# Substitutions in a nanobody designed against PurS

The target is phosphoribosylformylglycinamidine synthase subunit PurS from Thermoplasmata.

Target sequence: MAVVEIRISLKEGVEDPEGKNTKKALELLGYNVGDVRVSKVFTIEINEHRDVLEVAKDMCKRLLANPVIHNYDIKLVMTDDEKAVQ

Starting nanobody, numbered sequentially: EVQLVESGGGLVQPGGSLRLSCAASGFTFSRFGMSWVRQAPGKGLEWIGVISSSGTANYNPSLKSLVTISRDNSKNTLYLQMNSLRAEDTATYYCARVVYITEDGTDNEYDIWGQGTTVTVSS

Computed backbone of the complex, before any changes:
């Protein structure tokens, strides 16, 4: 079992309506802010016995990301493989 | 205990070839991508390449013609084959375990490093 974080973000130059609306709302509340950009993070438990970062990359290619508008990055945040080898 | 141990370094003449090994223990080697990185004396780290658990490799474009990365998951071993070695290839060579990747595979982070093996290219 391993846990990955997959961050899906907008490519440079892609409009971010949620970010723009959030900026406006924060300014109305009195905060002095610049750009607001919104990203989505999937935290996924992967139970396959092959390379979990490679599996997560395939999930991005097949479902989680649109290559026209998204970038993604993937981080391993937990694994129990090391305990099993002790 | 998670460990990576490089071996196969030494003195080699210009134009020569060398194969480095990285022995992995304490984790399920076949579940991780692996990378080779080198550091010339007095210089910063230079990425050589990365290999997925299934054997797909991506290389630093400036080194691509000189190196081949491979792995044998049944032996928990990562390899670096270097050919046509030059004096500027003198460095300490490290293997490392990948825990972060980006979409294009060229910007990685590592959690476990070996101690390194030194290659000296000199006549």
């Amino acid at each position: 079992m391993a846990v990955v974080e997959i961050r899906i973000s907008l490519k440079e130059g892609v409009e971010d309506p949620e970010g723009k609306n959030t900026k406006k709302a924060l300014e109305l509340l009195g905060y002095n802010v610049g750009d607001v950009r919104v990203s989505k993070v999937f935290t996924i438990e992967i139970n396959e016995h092959r390379d979990v970062l490679e599996v997560a990359k395939d999930m991005c290619k097949r479902l989680l990301a649109n290559p026209v508008i998204h970038n993604y990055d993937i981080k391993l945040v937990m694994t129990d493989d090391e305990k099993a080898v002790q | 205990e998670v460990q990576l141990v490089e071996s196969g370094g030494g003195l080699v003449q210009p134009g020569g070839s060398l194969r480095l090994s990285c022995a992995a223990s304490g984790f399920t080697f076949s579940r991780f991508g692996m990378s080779w990185v080198r550091q010339a004396p007095g210089k910063g780290l230079e990425w050589i390449g990365v290999i997925s658990s299934s054997g797909t490799a991506n290389y630093n474009p400036s080194l691509k013609s000189l190196v081949t990365i491979s792995r044998d998951n049944s032996k928990n071993t990562l390899y670096l084959q270097m050919n046509s070695l030059r004096a500027e290839d003198t460095a300490t060579y490290y293997c490392a375990r990948v825990v972060y990747i980006t979409e294009d595979g060229t910007d990685n982070e590592y959690d476990i490093w070996g101690q390194g093996t030194t290659v000296t290219v000199s006549s």

All structures and outcomes here are computed predictions, not measurements.

1. Q: What does Arg31Ser/Val98Asp/Glu103Gly do to the starting design, our first parent? A: It is predicted to weaken binding greatly, leaving no reliable bound structure. Serine cannot keep Arg31's salt bridge to target Asp81, aspartate puts a charge near target Leu53, and glycine may loosen the backbone that pairs with target Tyr72. Any of these could contribute.

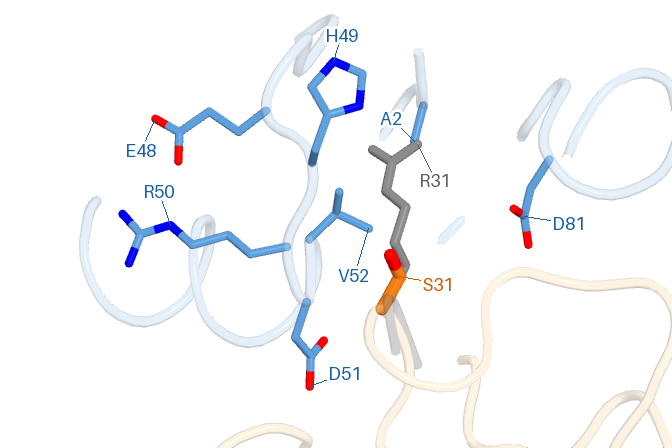
Arg31Ser near target Glu48, His49 and Asp81, with the old side chain gray, the new one orange and target residues blue. In every panel, a dashed line is a polar contact in that particular model; a bond that most other predictions lack is treated as absent in the text.

2. Q: How does Arg31Tyr/Phe32Tyr fare in CDR1? A: Predicted affinity falls. Tyr32 still rests on target Leu76 and adds a hydrogen bond to Asp81. Tyr31 lies against target His49 and Arg50 but loses the Asp81 salt bridge, which neutral contacts may not repay.

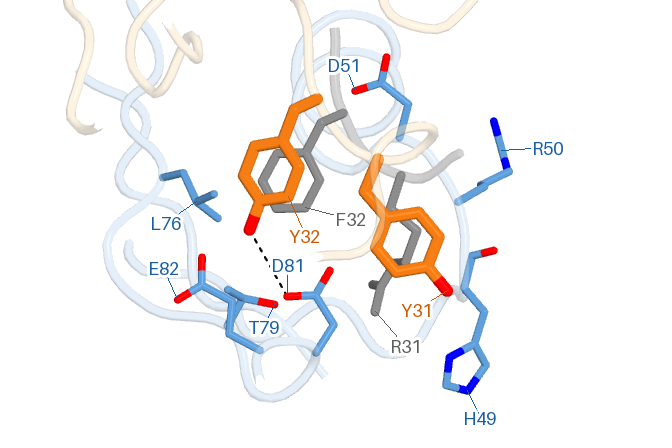
Arg31Tyr/Phe32Tyr near target His49, Arg50, Leu76 and Asp81.

3. Q: What about Ile101Val/Glu103Ile in CDR3? A: The predicted loss is large, with no dependable docking. Ile101 nestles among target Leu53, Lys57 and Ile74, a patch the shorter valine may fill poorly. Branched Ile103 might also disturb backbone pairing with target Tyr72.

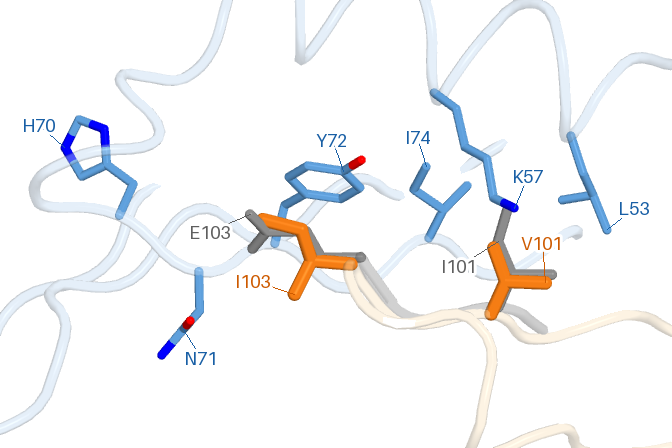
Ile101Val/Glu103Ile near target Leu53, Lys57, Tyr72 and Ile74.

4. Q: What follows from Phe27Tyr/Gly33Lys? A: Predicted binding is essentially unchanged, so the parent stays. Residue 27 only grazes the target either way. Lys33 trades a backbone hydrogen bond to target Asp51 for a salt bridge to Glu54, apparently an even exchange.

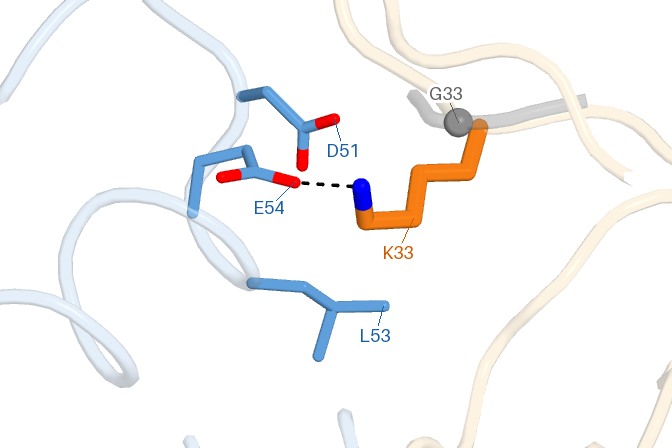
Gly33Lys near target Asp51, Leu53 and Glu54.

5. Q: How does Ile101Arg/Thr102Phe/Glu103Ile compare? A: The modelled interaction gets far weaker, and the binder's placement becomes uncertain. Arginine would bring positive charge to a largely hydrophobic patch beside target Lys57. That is a plausible penalty, though inseparable from the changes at 102 and 103.

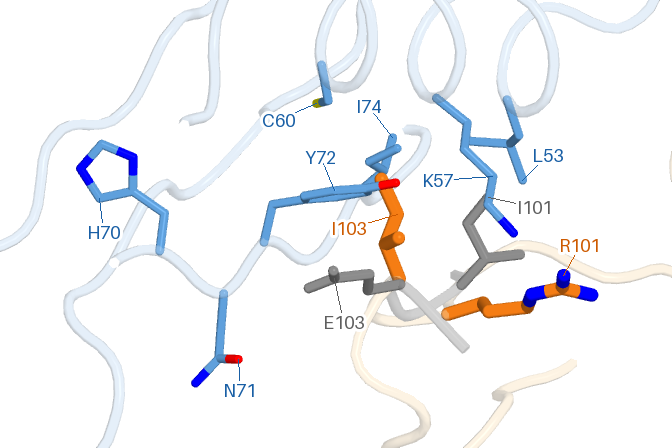
Ile101Arg/Glu103Ile overlaid on the parent's pose, near target Leu53, Lys57, Tyr72 and Ile74.

6. Q: What happens with Thr56Ser/Glu103Ser? A: Predicted affinity rises, and this variant becomes the parent. Ser103 loses a backbone bond to target Lys57 but stays paired with Tyr72, whose backbone its short hydroxyl side chain now also bonds. Residue 56 makes no lasting contact, so Ser103 is the likelier contributor.

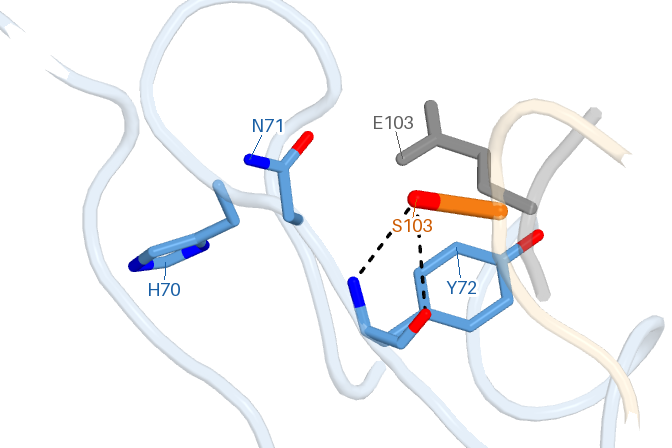
Glu103Ser near target His70, Asn71 and Tyr72.

7. Q: What is the effect of Tyr100Phe/Gly105Tyr? A: Predicted binding is reduced. Phe100 keeps the ring against target Asp73 and Lys75, while Tyr105 newly reaches target Glu54 and Lys57. Elsewhere, binder Thr28 and Phe32 lose their packing on target Asp81 and Leu76, respectively, perhaps outweighing the additions.

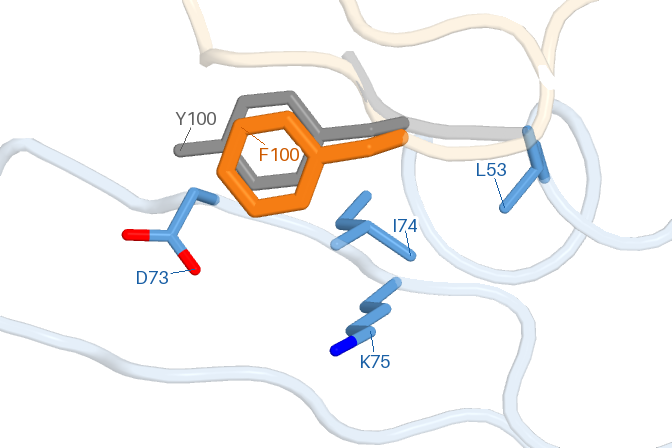
Tyr100Phe near target Asp73, Ile74 and Lys75.

8. Q: And Gly33Ser/Thr102Ser? A: This is a predicted loss. Ser33 adds a side-chain hydrogen bond to target Asp51, binder Tyr100 gains one to target Asp73, and residue 102 remains peripheral. These contacts do not explain the result.

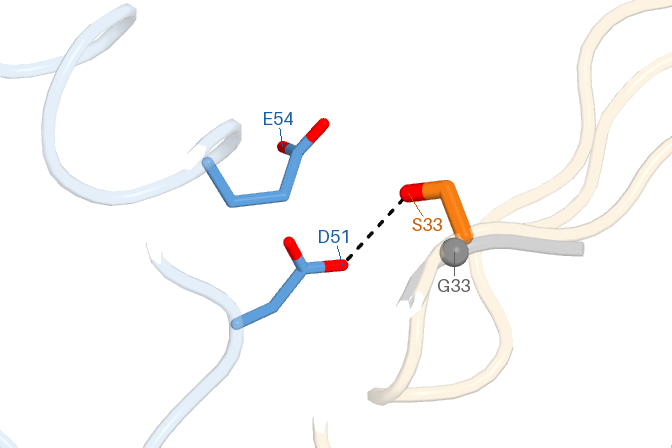
Gly33Ser near target Asp51 and Glu54.

9. Q: Where does Arg31Ser/Arg97Gln lead? A: Predicted affinity falls sharply, and no convincing complex emerges. The parent's Arg31 and Arg97 form salt bridges with target Asp81 and Glu82, respectively. Neutral replacements probably leave this acidic stretch of helix without its charge partners.

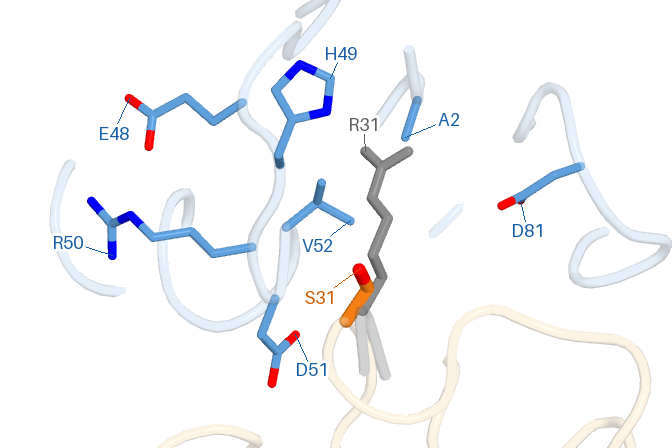
Arg31Ser near target Glu48, His49 and Asp81.

10. Q: What does Gly33Tyr/Ser103Glu do? A: Predicted binding holds level, and the parent stays. Tyr33 gives up the backbone bond to target Asp51 but covers Asp51, Leu53 and Glu54. Glu103 loses serine's hydroxyl bond and regains the backbone bond to target Lys57, while binder Glu109 pairs with target Lys75. The changes may cancel.

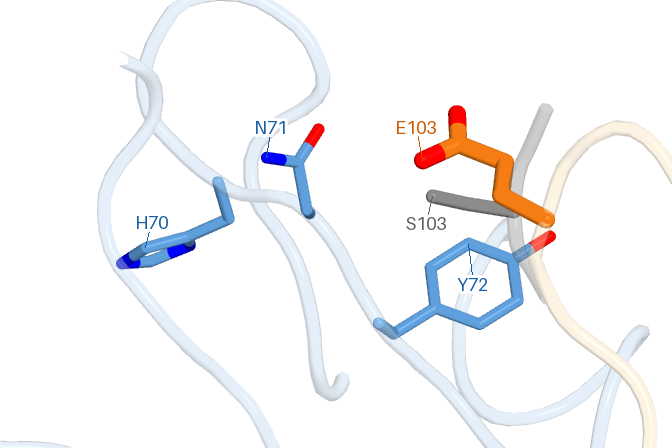
Ser103Glu near target His70, Asn71 and Tyr72.

11. Q: How does Gly33Ser/Tyr100Phe/Gly105Tyr fare? A: The modelled interaction gets stronger, making this the parent. Ser33 adds a hydroxyl bond to target Asp51, Phe100 preserves the ring packing, and Tyr105 leans on target Lys57. Binder Phe32 and Val98 also gain contact with target Asp81 and Leu53, respectively. All three substitutions appeared in losing variants 7 or 8, so context seems to matter, though the contacts leave the reversal largely unexplained.

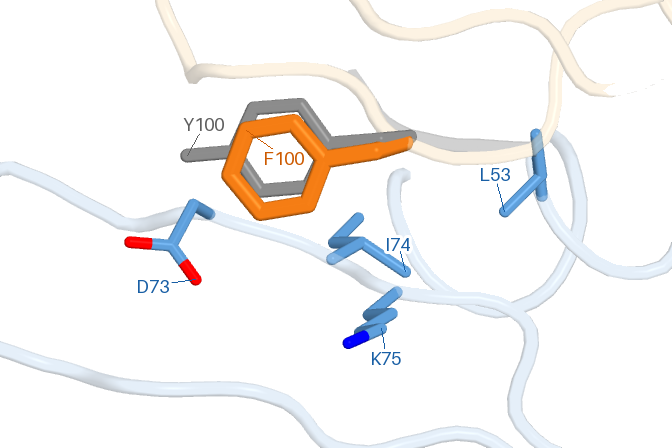
Tyr100Phe near target Asp73, Ile74 and Lys75.

12. Q: What comes of Ser30Tyr/Asn108Leu? A: It brings a predicted gain, and both substitutions join the parent. Tyr30 lays its ring against target His49, where serine had no stable contact. Binder Arg31 shifts from target His49 and Arg50 to Val52, pairing backbone to backbone. Residue 108 has no persistent contact either way, suggesting that the benefit lies in CDR1.

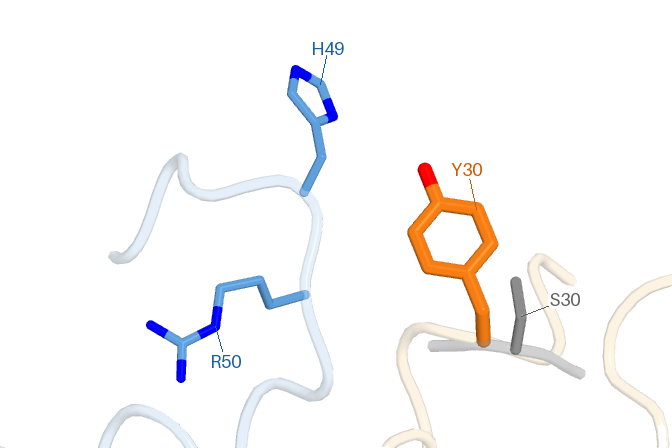
Ser30Tyr near target His49 and Arg50.

13. Q: What about Arg31His/Ser53Thr? A: Predicted binding is greatly reduced. The mostly neutral His31 hydrogen-bonds to target Asp81 but loses the salt bridge and the Val52 pairing. Thr53 loses its backbone bond to target Asp51, and binder Tyr30 leaves target His49. The damage may be spread across both loops.

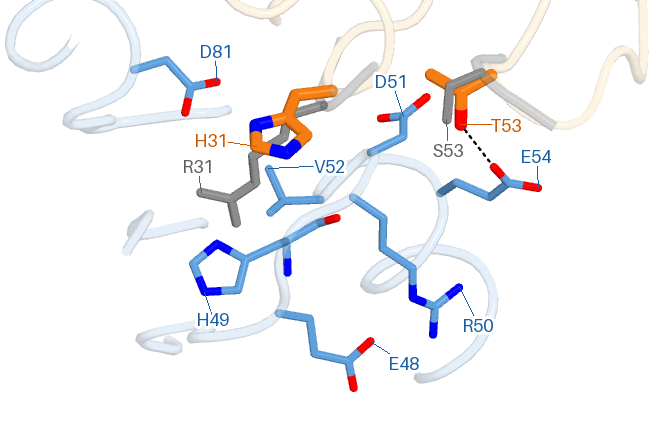
Arg31His/Ser53Thr near target His49, Asp51, Val52 and Asp81.

14. Q: How does Thr28Lys/Ser33His compare? A: Predicted affinity is about the same, and neither is kept. Lys28 touches target Asp81 as threonine did, without a salt bridge. His33 retains the bonds to target Asp51 and spreads onto Leu53 and Glu54, while binder Ser52 loses its packing there.

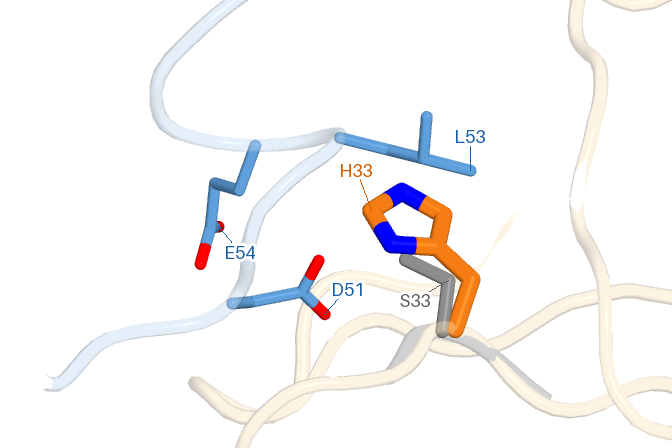
Ser33His near target Asp51, Leu53 and Glu54.

15. Q: What happens with Phe100Asp/Ser103Lys? A: It is predicted to weaken binding severely. Asp100 replaces a packed ring with negative charge beside target Asp73. Lys103 gains hydrogen bonds to the backbone of target Pro67 and His70 but approaches the target's positive Lys11. Repulsion at either site could outweigh those bonds.

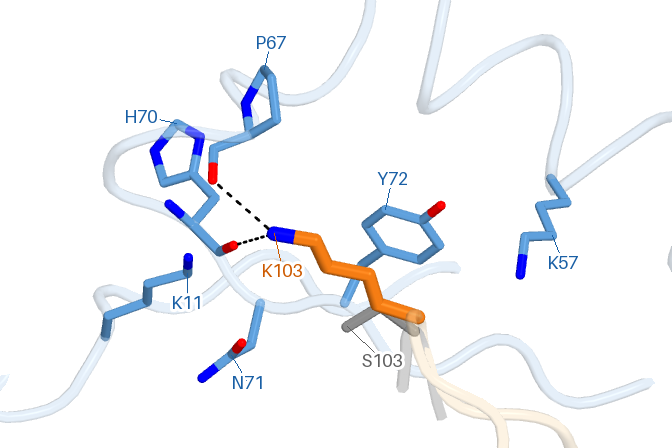
Ser103Lys near target Lys11, Pro67, His70 and Tyr72.

16. Q: What is the effect of Ser54Arg/Ile101Val? A: The modelled interaction gets weaker. Arg54 loses serine's hydrogen bond to target Glu54 and sits near the target's like-charged Arg50. Val101 keeps its backbone pairing but no longer presses against target Leu53 and Ile74, suggesting that isoleucine's extra carbon matters.

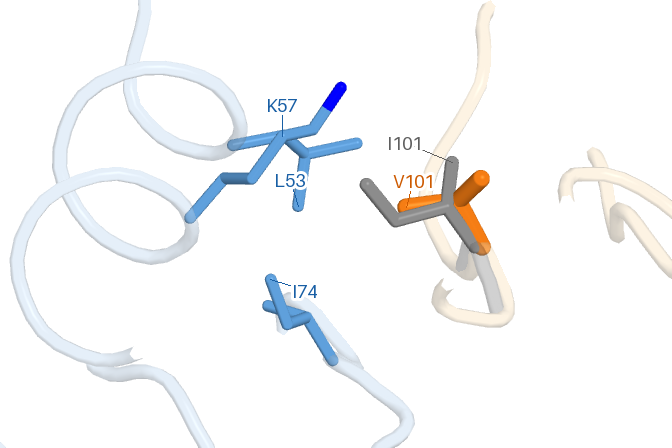
Ile101Val near target Leu53, Lys57 and Ile74.

17. Q: And Phe32Met/Thr102Ser? A: Predicted binding barely moves, so the parent stands. Met32 loses contact with target Asp81 but still covers Leu76, suggesting that a flexible hydrophobic chain can replace the ring. Residue 102 only brushes target Tyr72 and Asp73, as before.

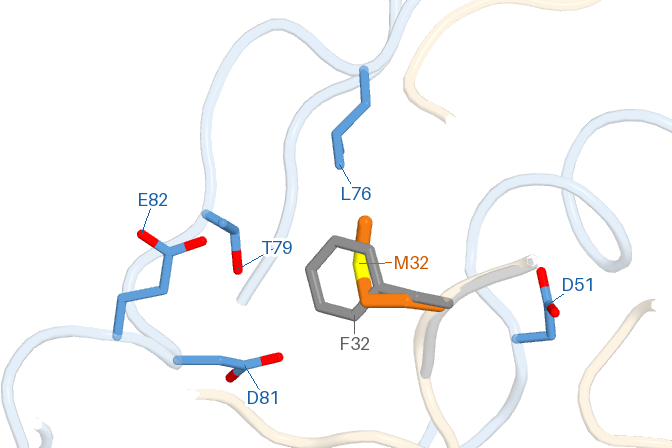
Phe32Met near target Leu76 and Asp81.

18. Q: What follows from Ser52Asn/Ser103Met? A: Predicted affinity falls steeply. Asn52 loses the hydrogen bond to target Glu54. Met103 reaches target Pro67 but lacks the hydroxyl that bonded Tyr72, and binder Tyr30 slips off target His49. These losses may add up, although variant 10 tolerated removing the hydroxyl at 103.

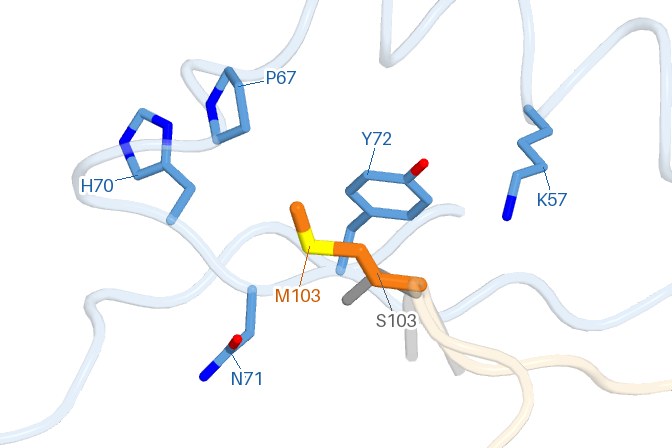
Ser103Met near target Lys57, Pro67 and Tyr72.

19. Q: What does Arg31Lys/Ser52His do? A: Predicted binding is roughly unchanged, and the parent remains. Lys31 drops the bond to target Glu48 but preserves the Asp81 salt bridge and Val52 pairing, supporting a role for positive charge here. His52 touches target Glu54 without serine's hydrogen bond, so that bond appears dispensable.

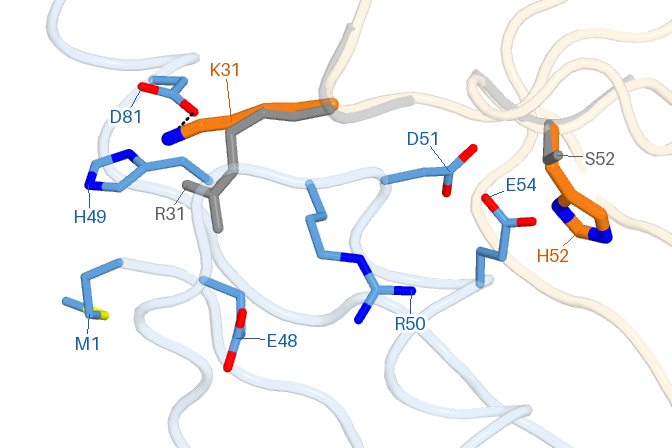
Arg31Lys/Ser52His near target Glu48, Glu54 and Asp81.

The best design is variant 12, with predicted binding far stronger than at the start. It carries Ser30Tyr/Gly33Ser/Thr56Ser/Tyr100Phe/Glu103Ser/Gly105Tyr/Asn108Leu.

Final sequence: EVQLVESGGGLVQPGGSLRLSCAASGFTFYRFSMSWVRQAPGKGLEWIGVISSSGSANYNPSLKSLVTISRDNSKNTLYLQMNSLRAEDTATYYCARVVFITSDYTDLEYDIWGQGTTVTVSS

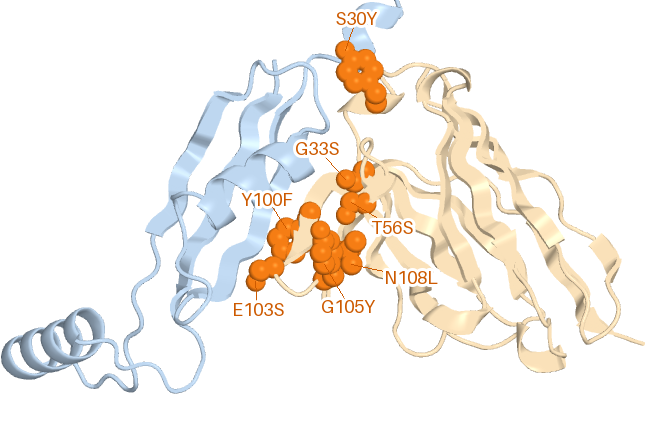
The final complex, with the target pale blue, the binder pale orange and side chains that differ from the start as orange spheres.

What does this target want? The predictions favor a CDR3 whose backbone at 99, 101 and 103 pairs with the target strand at Leu76, Ile74 and Tyr72. Along it, they favor an aromatic ring at 100, isoleucine at 101 and serine at 103, though glutamate is tolerated there. Positive side chains at binder 31 and 97 suit target Asp81 and Glu82, a hydrophobic residue at 32 covers target Leu76, and serines at 52 to 54 meet target Asp51 and Glu54. Tyrosines at binder 30 and 105 extend the interface, while 33 accepts varied side chains.

The predictions disfavor removing the charge at binder 31, shortening or charging Ile101, and placing like charges near target Asp73, Lys11 or Arg50. Because every variant combined substitutions, these preferences are inferences, and an added contact alone does not guarantee a predicted gain.